Student: The target is a Planctomycetota pyridoxamine 5'-phosphate oxidase N-terminal domain-containing protein: MHDSTTDVLRALLVERSVATLATLHEGRPAASMIPFAVHVSDGAPVLVTHVSSLAAHTRDMIASPEVCLLVTAAESPGQMPQSLARVSLPAVATFVPPDHPDHAPLKATYLAKFPDAADLFMLGDFSIVALTPTSARLVAGFARAHTLPPTALADALAQAHPRRPLP

The starting antibody Fv, with heavy (HC) and light (LC) chains each numbered sequentially, is: VH: EVTLKESGPALVKPTQTLTLTCTFSGFELDPFLINVGWIRQPPGKALEWLANIRGDGSKYYNPSLKNRLTISKDTSKNQVVLTMTNMDPVDTATYYCARGRLPVINVWGQGTMVTVSS VL: DIQMTQSPSSLSASVGDRVTITCLASEDIYYNLAWYQQKPGKAPKLLIYAAQVLQSGVPSRFSGSGSGTDYTLTISSLQPEDFATYYCQQYYSKLYTFGGGTKVEIK

Here is the predicted structure of the unmutated complex.
Amino acid sequence: MHDSTTDVLRALLVERSVATLATLHEGRPAASMIPFAVHVSDGAPVLVTHVSSLAAHTRDMIASPEVCLLVTAAESPGQMPQSLARVSLPAVATFVPPDHPDHAPLKATYLAKFPDAADLFMLGDFSIVALTPTSARLVAGFARAHTLPPTALADALAQAHPRRPLP
Amino acid sequence: EVTLKESGPALVKPTQTLTLTCTFSGFELDPFLINVGWIRQPPGKALEWLANIRGDGSKYYNPSLKNRLTISKDTSKNQVVLTMTNMDPVDTATYYCARGRLPVINVWGQGTMVTVSS
Amino acid sequence: DIQMTQSPSSLSASVGDRVTITCLASEDIYYNLAWYQQKPGKAPKLLIYAAQVLQSGVPSRFSGSGSGTDYTLTISSLQPEDFATYYCQQYYSKLYTFGGGTKVEIK
Repeated sequence: MHDSTTDVLRALLVERSVATLATLHEGRPAASMIPFAVHVSDGAPVLVTHVSSLAAHTRDMIASPEVCLLVTAAESPGQMPQSLARVSLPAVATFVPPDHPDHAPLKATYLAKFPDAADLFMLGDFSIVALTPTSARLVAGFARAHTLPPTALADALAQAHPRRPLP
Repeated sequence: EVTLKESGPALVKPTQTLTLTCTFSGFELDPFLINVGWIRQPPGKALEWLANIRGDGSKYYNPSLKNRLTISKDTSKNQVVLTMTNMDPVDTATYYCARGRLPVINVWGQGTMVTVSS
Repeated sequence: DIQMTQSPSSLSASVGDRVTITCLASEDIYYNLAWYQQKPGKAPKLLIYAAQVLQSGVPSRFSGSGSGTDYTLTISSLQPEDFATYYCQQYYSKLYTFGGGTKVEIK
């Protein structure tokens, strides 16, 4: 894996706060927005989100767990749209209840990124959802597309400290 | 490469305490979501989960056996230890050490057979 | 306690057959389900997690499906190396429970 690809993946998945979430709604595509944090365990990435039972995407994931996330870099004035770094992550959703052994560590990962969200965990209608990527389609810049297995994604995210910001 | 290896006595008498040690390599138990646990399998029977310990020291026990089980770790030796009190012939089984990652058990030791008889 | 009822307990099949194994959870587990393969004298091997995600290195003839309480492992075309015992396991709650196993034997 190239150093610049690794840096772009880390910047997208560590530094960006929101993803577009694609779900199946009664068999048809639907899109919404979720906040997310990334956890890497034993060479496998898990994206963590915290969702309300009132949101349509929560009901969609209960009915069908296959989702896709899109994370994009911030736009800069004058930047060509096709040069914008982004990653598309097909994933499978699992719901992690409070008595699940991994609930506390996933909650800790999420609150490390979103400390102001702590009060939402007091509400009974919010759930931790673990999103497990099955592949990754990275566009690191103009004409720099890569299709990566989850193992390559986990390797890129295994470093404790990102060395460079997004280009 | 990640490995786990179980060690302990092959034969235990009824009422004795079993102590099993899992020695692992290729990973650190310090990561927050890594956990190491014990699963047993009586000959010809299904798998039964016993206990897990996580890198932060959190411990989880099968409720039906919790008063007989103690799990601990020694990170300086890369070891996890299971103690099971008051052994009975029905506890005869192969005992596996296994590592879980969120959300699943993904690496297993080869197992050690423990026979409980007089 | 979430109990897992696995069926059938055994089956006989020929190479090339489609094999289906079912697990029923006593309550909703929201895709927190794994499937393992175990050959005699060996430790279990993870095949599928999150109900439907194939573990790395597992052949594509294995697939998982289901939702709620009902989950299924399918082997689309049985191979000689697939004769083994298969276990489901829920990990939705802190008590990890396994199904009783399904022994797949050569006909």

Tutor: All structures and binding outcomes here are predictions, with no experimental measurements behind them.

Student: Is there any binding penalty from HC p.Tyr60Ser with LC p.Lys94Val?

Tutor: Yes, a penalty is predicted. CDR-H2 loses an aromatic ring and CDR-L3 a positive charge. Neither this mutant nor the start can be placed reliably on the target, so contacts cannot explain it. The start remains the working design.

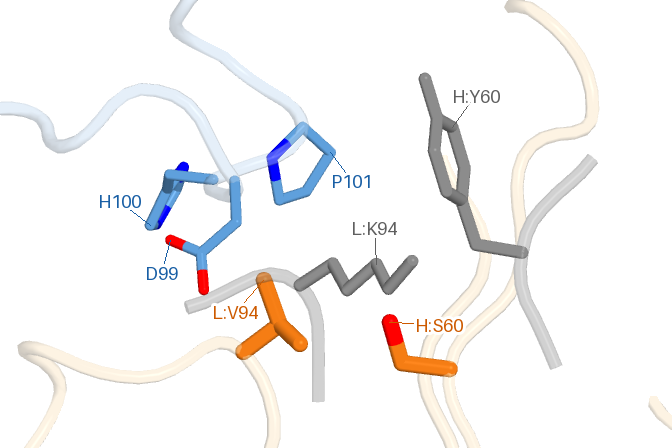
HC p.Tyr60Ser and LC p.Lys94Val, with old side chains gray, new ones orange, and target Asp99, His100 and Pro101 blue. Dashes in these pictures mark polar contacts in a single prediction; the text goes by what most predictions agree on, which may be fewer bonds.

Student: Tell me whether HC p.Pro103Asp with LC p.Asn32Tyr binds better or worse than the working design.

Tutor: Worse, by prediction. A rigid CDR-H3 proline becomes an acid, and a small CDR-L1 amide becomes a ring. There is still no dependable pose to interpret, and both mutations are dropped.

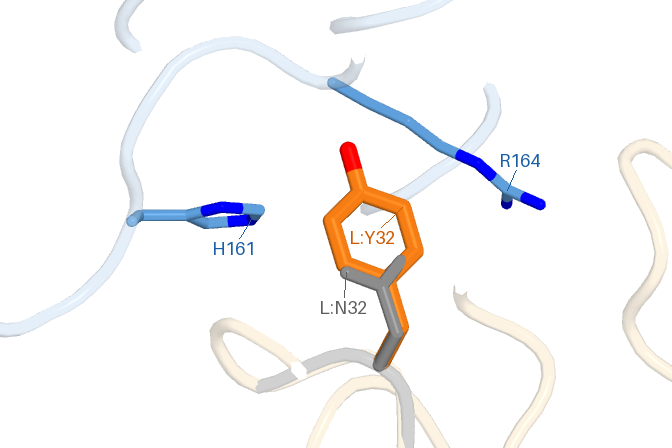
LC p.Asn32Tyr, shown with target His161 and Arg164.

Student: Does HC p.Arg54Glu with HC p.Asn106His compromise recognition of the target?

Tutor: Yes, predicted recognition suffers. The pair reverses a charge in CDR-H2 and adds an imidazole to CDR-H3. With the binding geometry unresolved, the cause is unclear, and we keep the start.

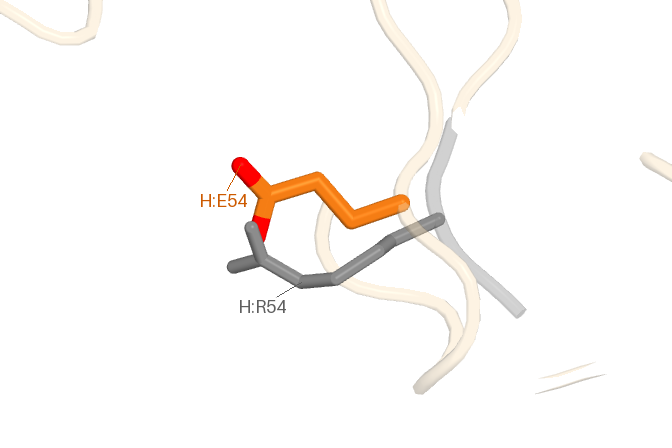
HC p.Arg54Glu, with no target residue near enough to draw.

Student: Classify binding after HC p.Leu102Tyr with LC p.Asn32Leu as increased, decreased or unchanged.

Tutor: Decreased, as modelled. CDR-H3 gains bulk and CDR-L1 loses a hydrogen-bonding side chain. Again there are no trustworthy contacts to consult, and neither mutation is kept.

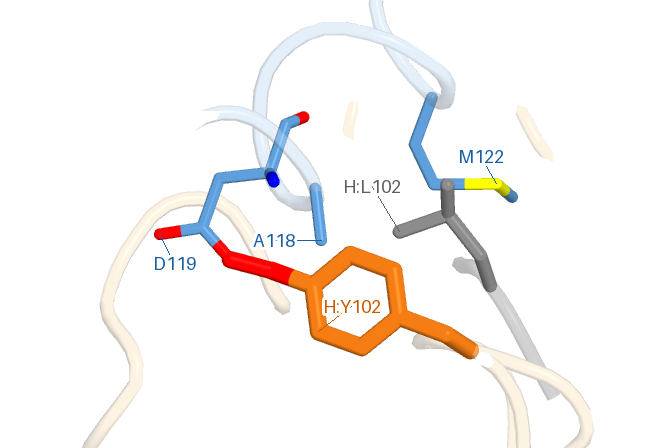
HC p.Leu102Tyr, shown with target Ala118, Asp119 and Met122.

Student: Any penalty from HC p.Phe32Ser with HC p.Arg54Trp?

Tutor: None; it's a large predicted bonus, and a credible pose appears. In CDR-H1, HC Ser32 hydrogen-bonds to target His39, makes a backbone hydrogen bond with target Ser41 and rests against target Pro105. HC Trp54 lies on target His100 and Pro101. A small hydroxyl plausibly suits the polar spot, while a broad indole covers the target's rings. Neither can take sole credit, and both enter the working design.

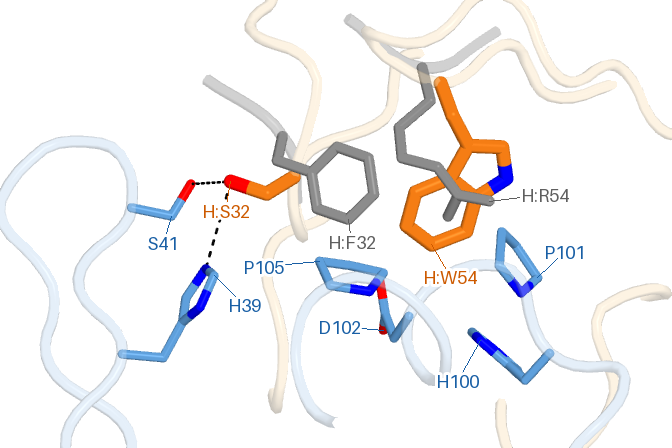
HC p.Phe32Ser and p.Arg54Trp, with target His39, Ser41, His100, Pro101 and Pro105.

Student: Does HC p.Ile34Leu with LC p.Tyr92Gly leave binding better or worse?

Tutor: Far worse, in the prediction. HC Ile34 sits against target Asp42 and LC Tyr92 against target Pro97, whereas the mutant has no reliable placement. Glycine removes a whole ring from CDR-L3, which seems the harsher change, though leucine's different branching could also matter. Both are discarded.

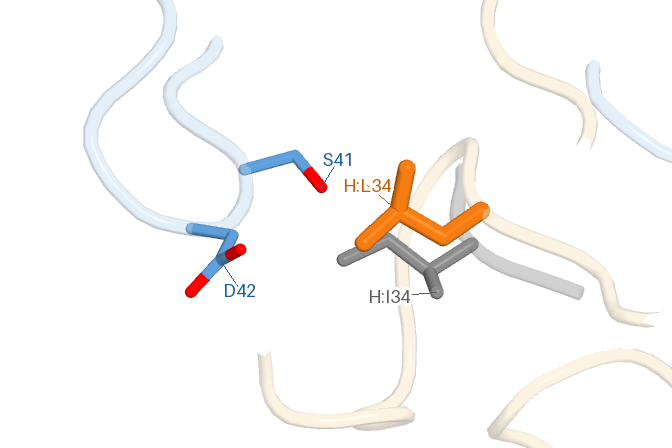
HC p.Ile34Leu, shown with target Ser41 and Asp42.

Student: Is recognition compromised by HC p.Arg101His with LC p.Ser93Tyr?

Tutor: Yes, severely, as computed. In the working design, HC Arg101 forms a salt bridge with target Asp42 and leans on target Ala44, while LC Ser93 grazes target His100. The mutant lacks a convincing pose. Shorter, mostly neutral histidine may fail to replace the arginine, or tyrosine may crowd CDR-L3. Neither goes forward.

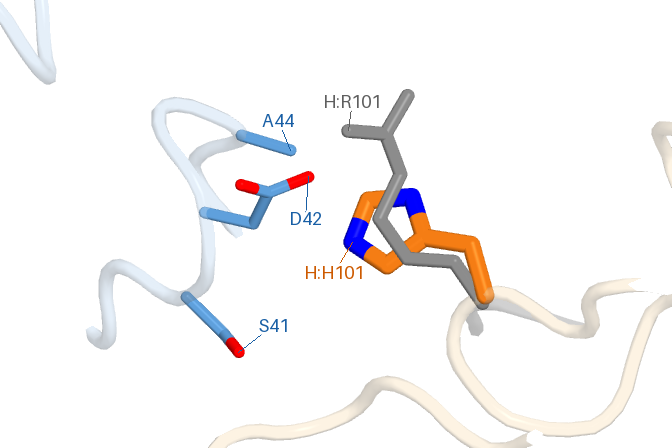
HC p.Arg101His, shown with target Ser41, Asp42 and Ala44.

Student: How would you classify binding with HC p.Leu102Ile and LC p.Ser93Phe?

Tutor: Greatly decreased, by prediction, so neither is kept. HC Leu102 lightly brushes target Val46, Thr94, Asp102, Leu106 and Ala130, and LC Ser93 just reaches target His100; the mutant's placement is uncertain. An aromatic at LC 93 again accompanies a large loss, suggesting limited room, although it is not changed alone.

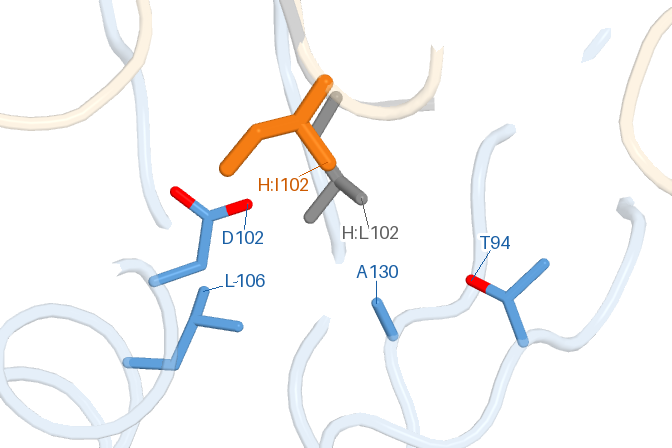
HC p.Leu102Ile, with target Thr94, Asp102, Leu106 and Ala130.

Student: Do HC p.Glu28Asp and HC p.Pro31Ala carry a binding penalty?

Tutor: No, they bring a predicted gain. HC Glu28 only skims target Asp42, whereas HC Asp28 makes a backbone hydrogen bond with it. HC Pro31 has no consistent contact, while HC Ala31 lightly meets target Ser41 and Asp42. Removing proline or shortening the acid may let CDR-H1 settle better. Both join the working design, despite a lost salt bridge between LC Lys94 and target Asp99.

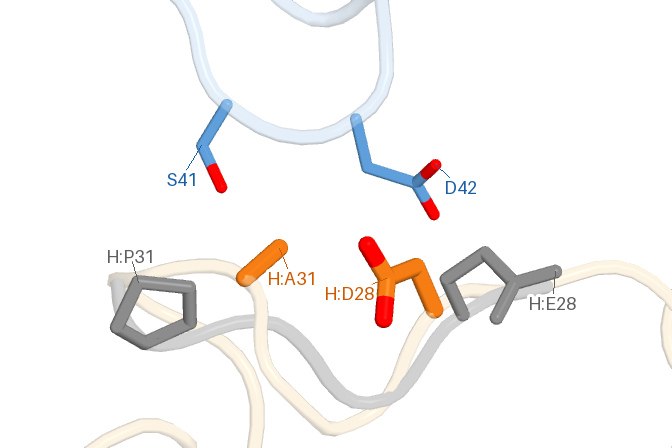
HC p.Glu28Asp and p.Pro31Ala, with target Ser41 and Asp42.

Student: Is binding better or worse with LC p.Ala50Met?

Tutor: Worse, as modelled. In CDR-L2, LC Ala50 scarcely reaches target Pro65 and Val92, while methionine presses against target Val92 and Thr94. That added packing does not explain a loss; perhaps the longer side chain disturbs the surrounding fit. Alanine stays.

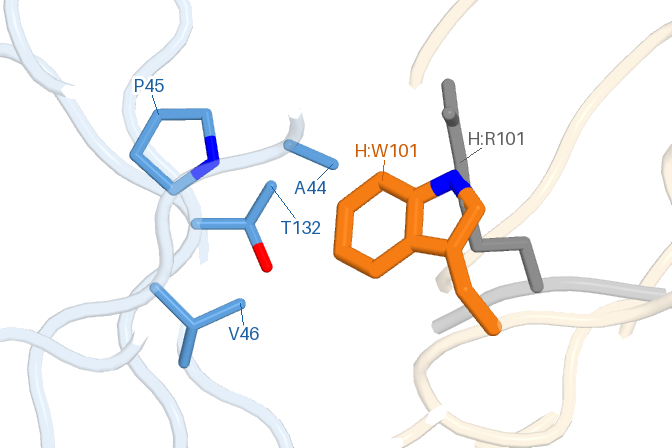
HC p.Arg101Trp, with target Ala44, Pro45, Val46 and Thr132.

Student: Does HC p.Trp54Met with HC p.Arg101Trp, which comes just before LC p.Ala50Met and starts from the same working design, compromise recognition?

Tutor: Yes, predicted recognition falls sharply. HC Trp54 covers target His100 and Pro101, and HC Arg101 now simply rests on target Ala44. The mutant cannot be positioned with confidence. Losing the flat CDR-H2 ring could be responsible, as could replacing a flexible cation with a bulky indole. Unlike LC p.Ala50Met, this pair isolates neither position, and it too is dropped.

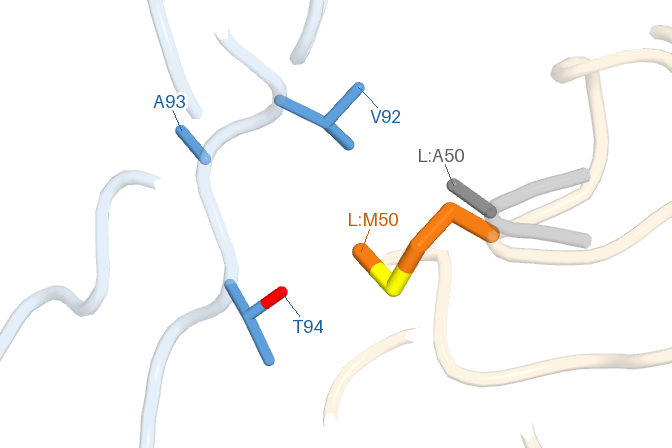
LC p.Ala50Met, shown with target Val92, Ala93 and Thr94.

Student: Is binding increased, decreased or unchanged by LC p.Tyr31Asn?

Tutor: Increased, by prediction. In CDR-L1, LC Tyr31 hydrogen-bonds to the backbone of target Ala63 and lies along target Ala63, Ser64 and Pro65. Asparagine instead bonds to the backbone of target Ile62. LC Gln52 switches its hydrogen bond from target Glu66 to the target Ala63 backbone, LC Ala50 settles on target Pro65, and framework LC Tyr49 meets target Val92. The smaller residue seems to make room for its neighbours, and it is carried forward.

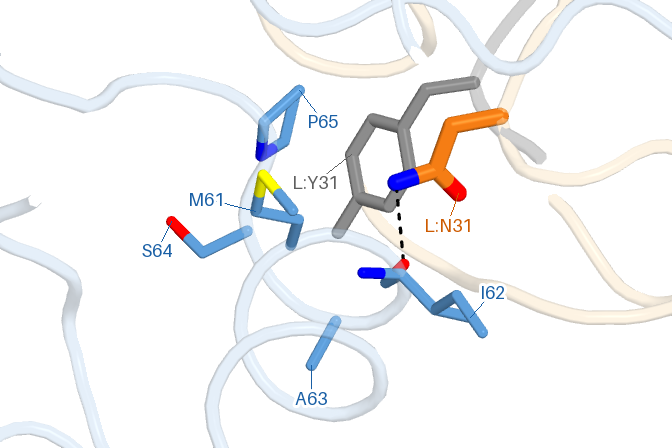
LC p.Tyr31Asn, with target Ile62, Ala63, Ser64 and Pro65.

Student: Any binding penalty from HC p.Leu102Arg with LC p.Gln52Thr?

Tutor: None is predicted, and no bonus either. HC Leu102 sits against target Asp102 and Ala130; arginine forms a salt bridge with that aspartate, hydrogen-bonds to target Thr94 and His100, and touches target Val96. The LC Lys94 bridge to target Asp99 also returns. However, LC Thr52 loses the bond to target Ala63 and only grazes target Pro65 and Glu66. Gains and losses may cancel, and the working design stands.

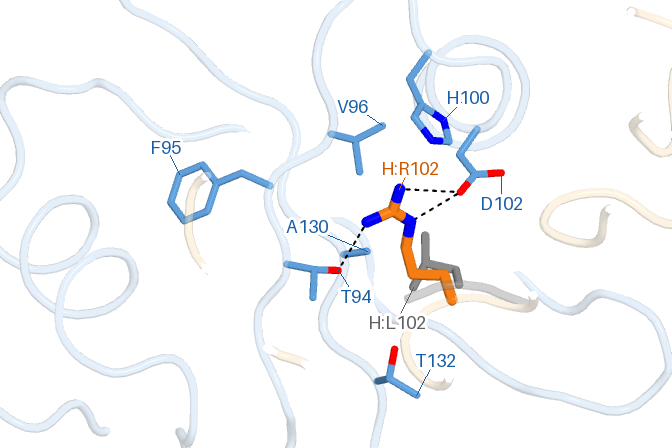
HC p.Leu102Arg, with target Thr94, Val96, His100 and Asp102.

Student: Tell me whether HC p.Ile34His with HC p.Tyr60Asn binds better or worse.

Tutor: Neither; predicted binding looks about equal. HC 34 trades packing against target Asp42 for a hydrogen bond to its backbone, and HC Arg101 gains bonds to the backbones of target Asp42 and Ala44. Meanwhile, HC Asn60 hardly reaches target Pro101, where the tyrosine rests. New polar contacts may offset lost packing. Neither mutation is adopted.

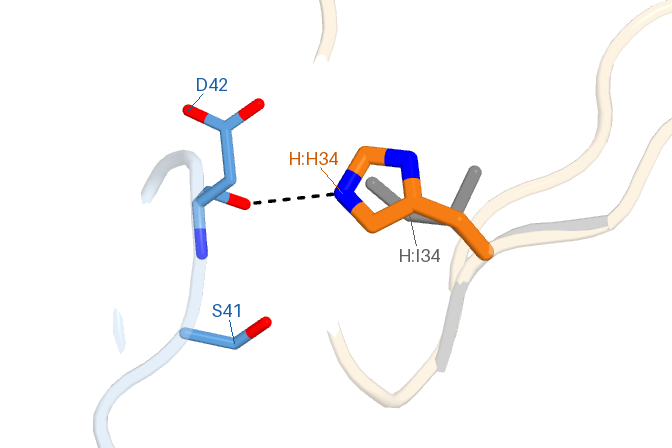
HC p.Ile34His, shown with target Ser41 and Asp42.

Student: Does HC p.Ile34Val with LC p.Gln52Arg compromise recognition?

Tutor: No, modelled recognition is essentially unaffected. The shorter valine loses steady contact with target Asp42, suggesting that this packing is dispensable. LC Arg52, like glutamine, bonds to the target Ala63 backbone and lies against target Pro65, so another long hydrogen-bond donor apparently serves. The working design is unchanged.

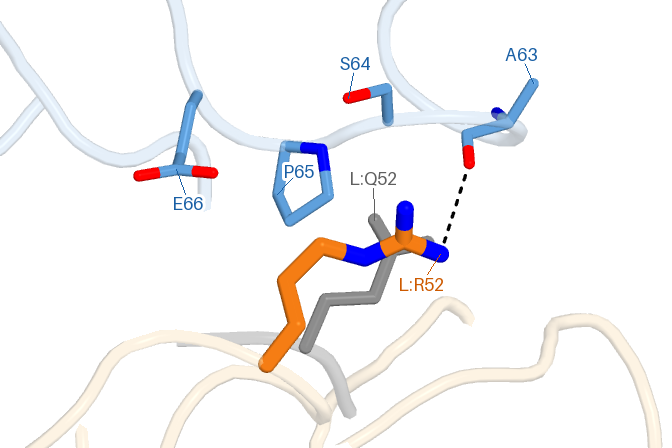
LC p.Gln52Arg, with target Ala63, Ser64, Pro65 and Glu66.

Student: Classify the effect of HC p.Asp28Ser with HC p.Trp54Tyr.

Tutor: Predicted binding is about unchanged. Serine keeps the backbone hydrogen bond with target Asp42 and removes a negative charge beside that acid. Tyrosine still covers target His100 and Pro101 but loses tryptophan's contact with target Asp102. The smaller ring may suffice, or reduced repulsion may mask its cost. Neither is retained.

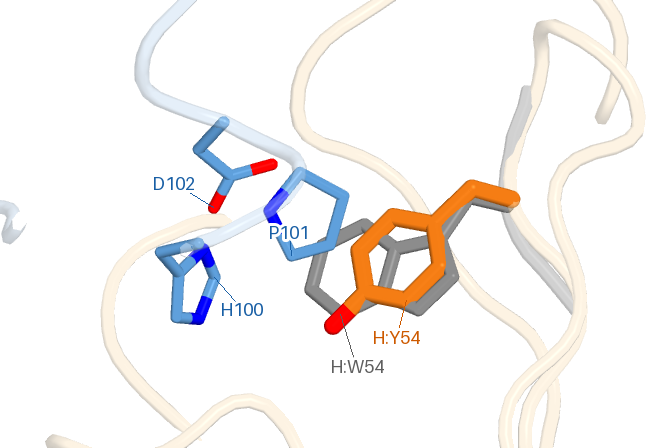
HC p.Trp54Tyr, with target His100, Pro101 and Asp102.

Student: Which design ranks best overall?

Tutor: The one carrying HC p.Glu28Asp, p.Pro31Ala, p.Phe32Ser and p.Arg54Trp, plus LC p.Tyr31Asn. It has a confidently modelled interface and is predicted to bind far better than the start: VH: EVTLKESGPALVKPTQTLTLTCTFSGFDLDASLINVGWIRQPPGKALEWLANIWGDGSKYYNPSLKNRLTISKDTSKNQVVLTMTNMDPVDTATYYCARGRLPVINVWGQGTMVTVSS VL: DIQMTQSPSSLSASVGDRVTITCLASEDIYNNLAWYQQKPGKAPKLLIYAAQVLQSGVPSRFSGSGSGTDYTLTISSLQPEDFATYYCQQYYSKLYTFGGGTKVEIK

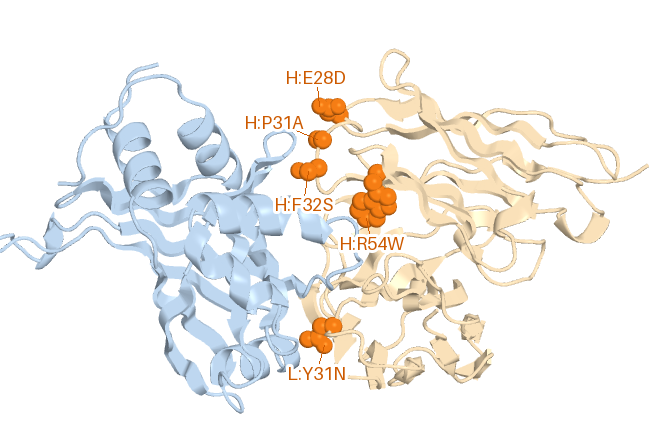
The whole final complex, with the target pale blue, the binder pale orange and side chains differing from the start as orange spheres.

Student: What does this target want from a binder?

Tutor: The predictions favor a small polar residue at HC 32, beside target His39 and Ser41, together with an aromatic at HC 54 over target His100 and Pro101. They also favor a short residue at HC 28, paired with HC Ala31, near target Asp42. Along target Ile62 to Pro65, they prefer a compact amide at LC 31 and alanine at LC 50, with glutamine or arginine at LC 52. HC Leu33, HC Pro103, LC Tyr30 and LC Tyr92 supply further packing, while HC 34 and 102 accept some substitutions.

They argue against methionine at LC 50 and, less certainly because the mutations come in pairs, against aromatics at LC 93, glycine at LC 92 and replacing HC Arg101. Extra contacts alone do not ensure better predicted binding.